# Editing a minibinder against an eL8/eL30/eS12/Gadd45 domain

A histidine sits on a target helix between leucines, with an isoleucine one turn away and acidic residues at both ends of the stretch. It belongs to a eukaryotic ribosomal protein eL8/eL30/eS12/Gadd45 domain-containing protein, paired here with a three-helix minibinder of 70 residues. Every structure below is computed, and every gain, loss or tie is an estimate rather than a measurement.

Target sequence: MFLVTAQLCILVLHEGKTLASVRSTMTGETVNPKAYPLADAQLSITILDLVQQAANYKQLKKGANEATKTLNRGISEFVVMAADTEPLEILLHLPLLAEDKNVPYVFVPSKQALGRACGVTRPVIACSVTTNEGSQLKSQIQQLKDAIEKLLI

Starting binder: SSVDEEIAALLAEFLQVIEAFIESDDDDEEDALMQRVMELVIELHAKGLPDEALYELLEIWYEALKRKLQ

That histidine is the target's His93. Helix 3 of the starting binder presses Trp61 and Leu65 against it and lays Tyr62 across target Leu96, Leu97 and Asp100. Helix 2 covers target Pro87 and Ile90 and reaches Lys69. All edits are to the binder, and each variant is built on and compared with the working design, the best one so far.

## Variant 1

Asp51→Ser + Leu69→Met scores far above the start and becomes the working design. Early in helix 3, Asp51 holds a negative charge near the target's Glu89, whereas the neutral serine only grazes it. Farther along, methionine rests on target Asn72 as leucine does, and the binder settles into a different pose. Relief of charge repulsion is the likeliest explanation, though neither edit is tested alone.

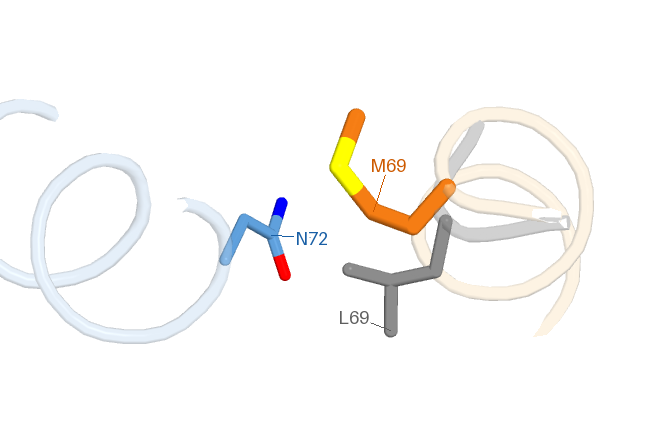
Leu69→Met beside target Asn72, with the old binder laid onto the new pose, the old side chain gray, the new one orange and the target blue. Dashes in these pictures mark polar contacts in a single prediction; the discussion ignores those that don't recur across predictions.

## Variant 2

Ser2→Pro + Leu58→Ala outperforms the working design in silico, and both edits carry forward. Position 2, in helix 1, has no lasting target contact either way. In helix 3, Leu58 touches target Leu92 and His93, while alanine reaches only Leu92. The pose adjusts, bringing binder Tyr62 onto His93 and costing binder Met34 a backbone hydrogen bond to target Asn65. A smaller side chain may let the helix seat better, but the proline could also contribute.

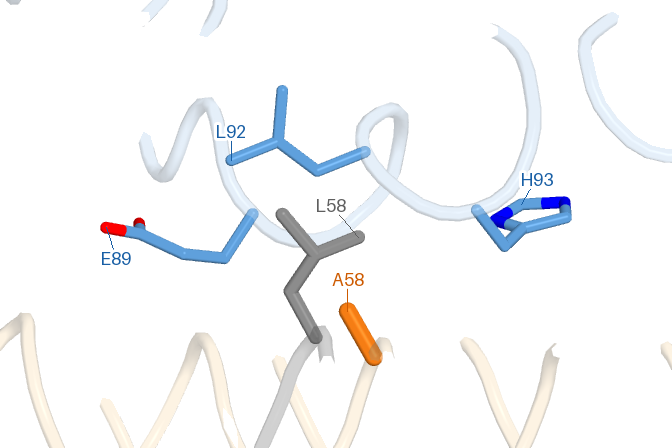
Leu58→Ala with target Glu89, Leu92 and His93.

## Variant 3

Met38→Ile + His45→Leu scores far below the working design and is dropped. These helix 2 positions keep their respective target partners, Ile90 and Pro87, but the binder moves: its Ile42 slides from Ile90 to Pro87, and its Tyr62 leaves His93. Branched isoleucine may fit less easily than flexible methionine, or Pro87 may prefer a ring against it. The pair cannot tell us which.

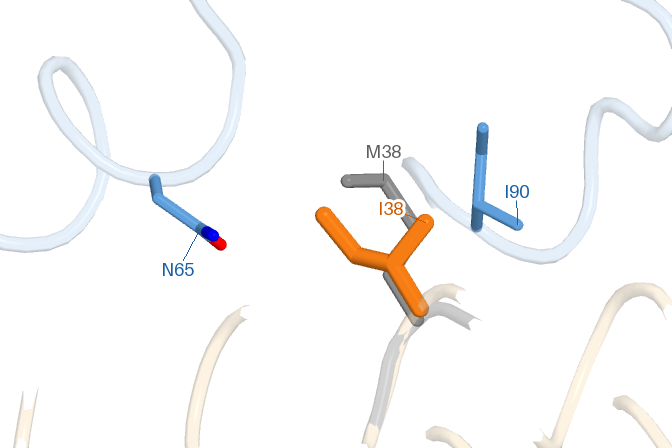
Met38→Ile near target Asn65 and Ile90, with the old binder overlaid on the new pose.

## Variant 4

Glu59→Lys scores above the working design and is kept. Both side chains only brush the target's Leu96 from helix 3, so direct contacts do not explain the gain. Longer-range electrostatics might, since a positive charge replaces a negative one near the target helix carrying Glu89 and Asp100.

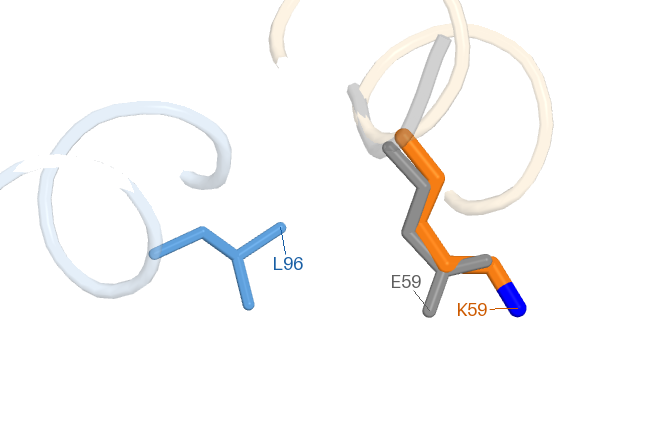
Glu59→Lys next to target Leu96.

## Variant 5

Ala58→Gly + Tyr62→Ile underperforms in silico by a wide margin, and neither edit stays. Glycine gives up target Leu92 and scarcely reaches His93. Isoleucine holds target His93 and Leu96 but loses Leu97 and Asp100, including the hydrogen bond to the latter. In the altered pose, a new salt bridge from binder Lys66 to Asp100 does not make up the difference. Losing the broad ring could be responsible, as could glycine's tendency to loosen a helix.

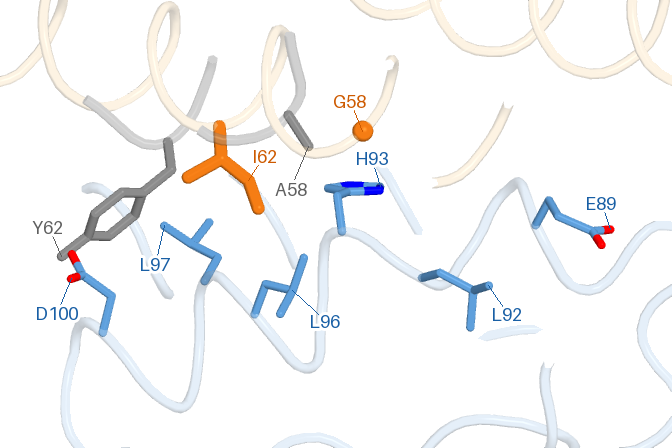
Ala58→Gly + Tyr62→Ile facing target Glu89, Leu92, His93, Leu96, Leu97 and Asp100.

## Variant 6

Pro50→Tyr scores about level with the working design, which stays as it is. In the loop before helix 3, proline leans on target Val22. Tyrosine instead meets target Leu13 and Lys17 and hydrogen-bonds to the backbone of Val12, apparently an even trade.

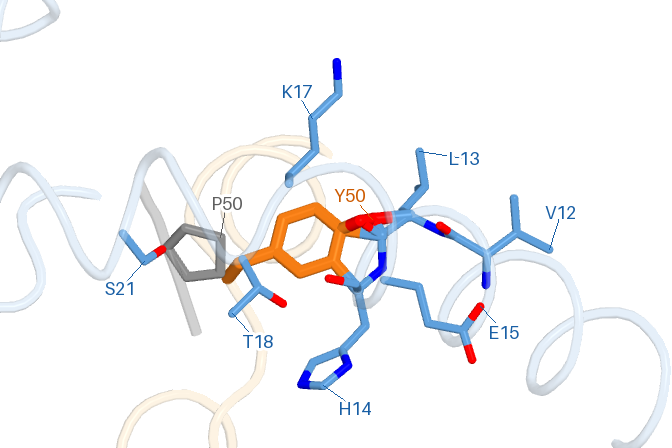
Pro50→Tyr among target residues including Val12, Leu13 and Lys17.

## Variant 7

Ile42→Lys + Met69→Ser makes little difference and is set aside. Lysine still lies against target Ile90, presumably using the hydrocarbon part of its side chain. Serine retains target Asn72 but not Lys101, while binder Leu65 gains a backbone hydrogen bond to Asn72, which may offset the loss.

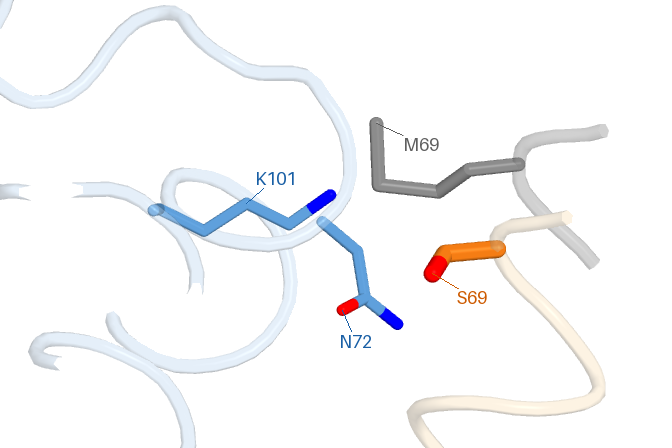
Met69→Ser with target Asn72 and Lys101.

## Variant 8

With Asp4→Thr + His45→Phe, the result is roughly a tie, so the working design stands. Threonine gives position 4 in helix 1 a contact with target Glu15, and phenylalanine covers target Glu86 as well as Pro87. The pose changes, however, and binder Pro50 leaves target Val22. Touching new residues need not improve a design.

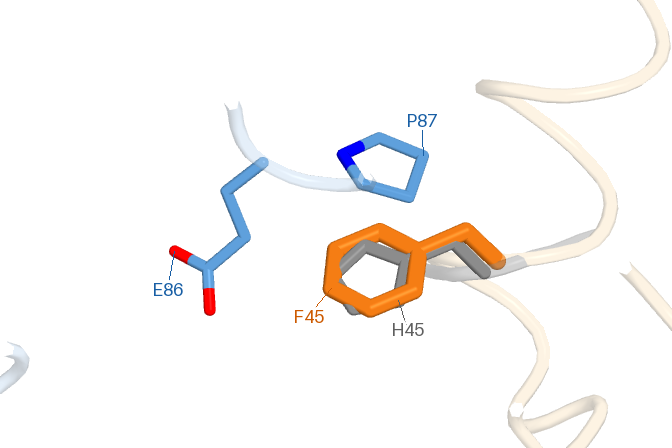
His45→Phe against target Glu86 and Pro87.

## Variant 9

Ile22→Thr + Tyr62→Phe scores on a par with the working design and is not adopted. Position 22, in helix 1, makes no stable contact in either form. Phenylalanine keeps target Leu96, Leu97 and Asp100, but loses His93 and the hydrogen bond. This suggests that the ring matters more than the hydroxyl, although binder Lys66 may compensate by pairing with Asp100 as the binder repositions.

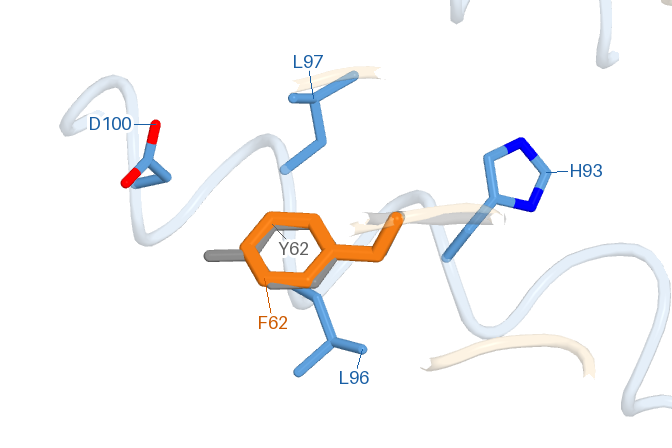
Tyr62→Phe with target His93, Leu96, Leu97 and Asp100, the old binder superposed on the new pose.

## Variant 10

Arg67→Lys + Met69→Ser scores neither clearly above nor below the working design, which is retained. Near the end of helix 3, lysine loses arginine's faint contact with target Met1. Serine again keeps target Asn72 and releases Lys101, and the backbone hydrogen bond from binder Leu65 to Asn72 reappears. A long side chain at binder position 69 seems dispensable.

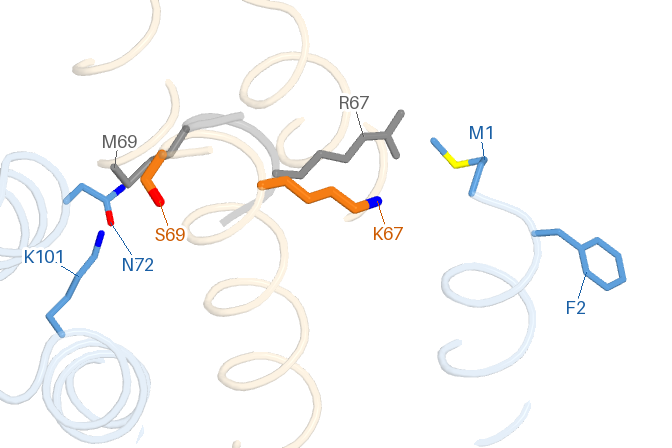
Arg67→Lys + Met69→Ser with target Met1, Phe2, Asn72 and Lys101.

## Variant 11

Met34→Leu performs about the same in silico, so methionine stays. From helix 2, methionine spans target Asn65, Thr68 and Lys69. The shorter leucine misses Thr68, but its remaining contacts appear to suffice.

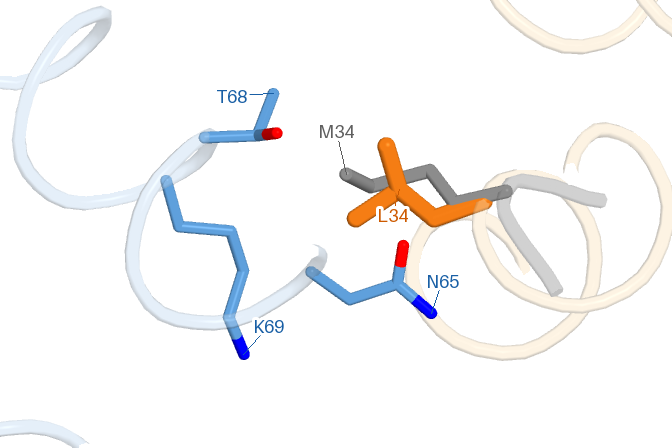
Met34→Leu beside target Asn65, Thr68 and Lys69.

## Variant 12

His45→Phe + Arg67→Met comes out about even and is not carried forward. Phenylalanine once more adds target Glu86 to Pro87, and methionine lacks arginine's light touch on target Met1. Two ties with phenylalanine suggest that either flat ring suits the target's proline.

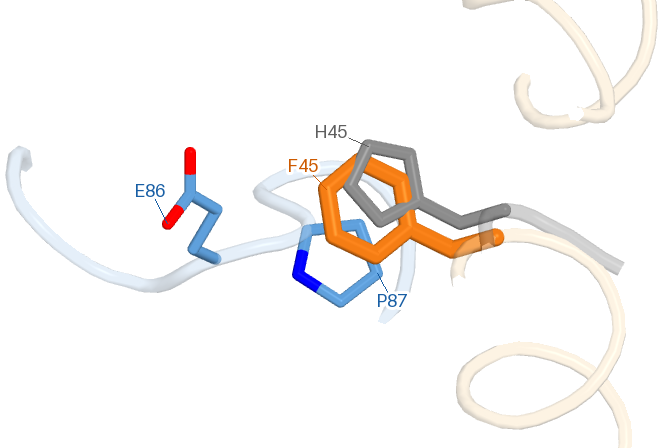
His45→Phe alongside target Glu86 and Pro87.

## Variant 13

Ile22→Asn + Glu63→Tyr roughly matches the working design without replacing it. Neither position engages the target consistently, before or after. Binder Lys66 forms its salt bridge with target Asp100, to no net benefit. Removing an acid from helix 3 is evidently no guarantee of a gain.

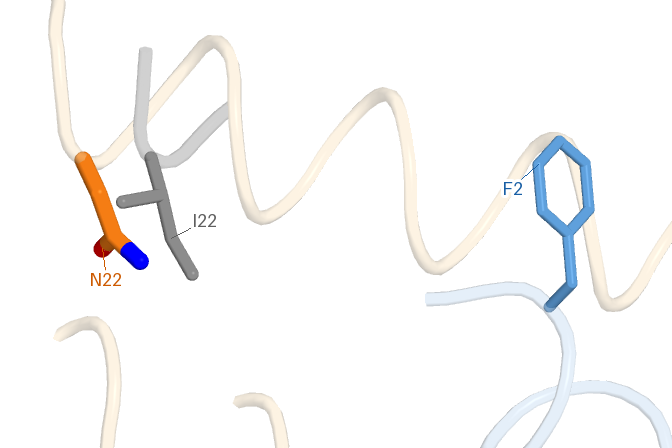
Ile22→Asn with target Phe2.

## Variant 14

Ile22→Glu is effectively neutral and is left out. The position still has no regular target partner, which probably explains why it accepts a charge. Elsewhere, binder Leu11 meets target Cys9 and binder Lys66 pairs with target Asp100, while binder Pro50 loses target Val22.

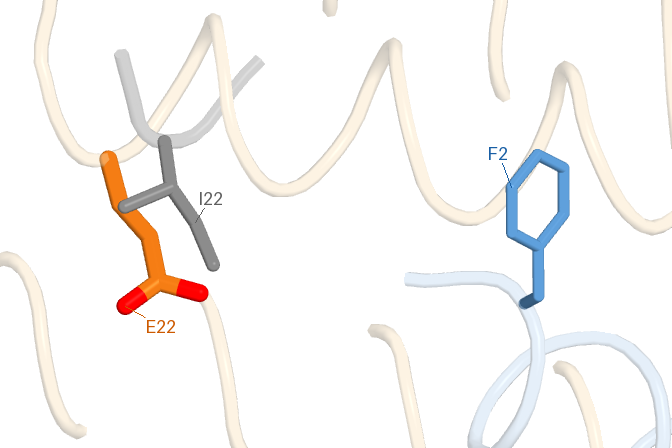
Ile22→Glu with target Phe2.

## Variant 15

Leu65→Ile + Lys66→Arg scores much like the working design, so neither edit is kept. With the pose shifted, isoleucine adds target Leu97 to Thr68 and His93. Arginine forms a salt bridge with target Asp100, which lysine only skims. Such a bridge may bring little because water already accommodates both charges well.

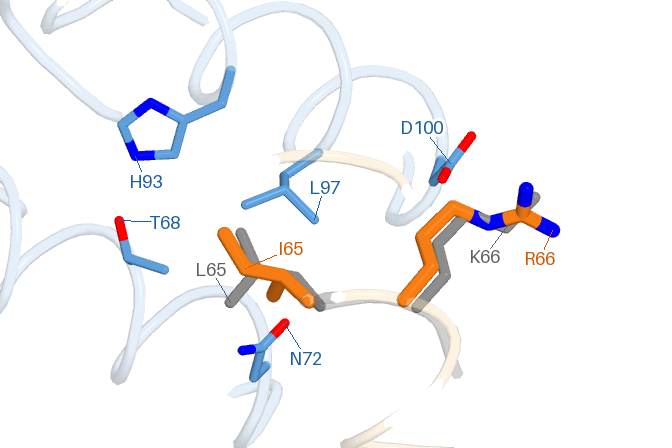
Leu65→Ile + Lys66→Arg facing target Thr68, Asn72, His93, Leu97 and Asp100.

## Variant 16

Ala8→Val ends in a near tie, leaving the working design unchanged. Alanine has no persistent contact from helix 1, whereas valine reaches target Leu8 as the binder moves. The contacts do not reveal why this added hydrophobic packing earns nothing.

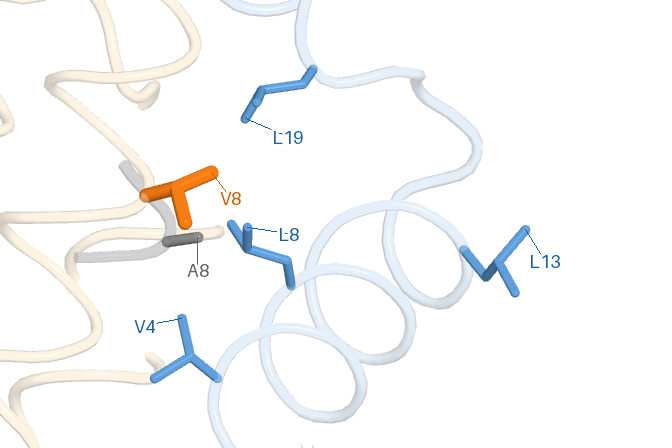
Ala8→Val among target Val4, Leu8, Leu13 and Leu19.

## The resulting design

Variant 4 is the best overall, carrying Ser2→Pro + Asp51→Ser + Leu58→Ala + Glu59→Lys + Leu69→Met. It scores far above the start, and its interface is predicted with confidence. In that model, binder Ser51 hydrogen-bonds to target Glu89.

Final binder: SPVDEEIAALLAEFLQVIEAFIESDDDDEEDALMQRVMELVIELHAKGLPSEALYELAKIWYEALKRKMQ

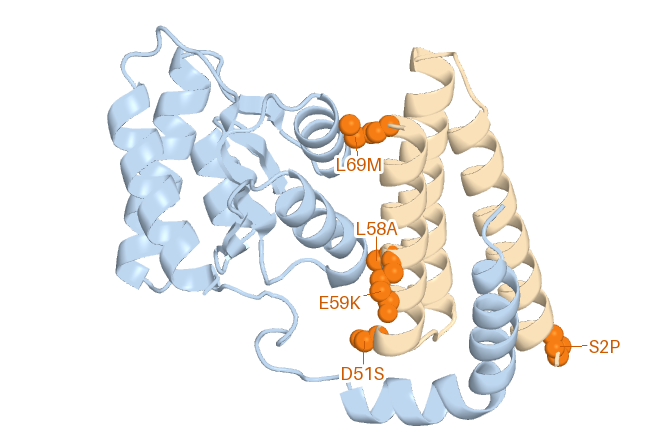
The final complex, with the target pale blue, the binder pale orange and side chains that differ from the start as orange spheres.

## What this target wants

The predictions favor an interface carried by binder helices 2 and 3. On helix 3, Trp61, Tyr62 and Leu65 gather around target His93. Binder position 62 does well with an aromatic ring spanning target Leu96, Leu97 and Asp100, position 65 with leucine or isoleucine, and position 58 with a small alanine. The best design has a neutral, polar serine at 51 opposite target Glu89, and lysine in place of glutamate at 59 is the one gain traced to a single edit.

On helix 2, the favored arrangement pairs Asp31 with target Lys69, puts methionine or leucine at 34, covers target Ile90 with Met38, Val41 and Ile42, and offers target Pro87 a ring from position 45. Binder positions 22, 67 and 69 look tolerant, and 42 also accepts lysine.

The predictions argue against an acid at binder position 59, and probably at 51. They most strongly disfavor isoleucine at 38 combined with leucine at 45, and glycine at 58 combined with isoleucine at 62, both of which disturb the modelled packing along the target helix that carries His93.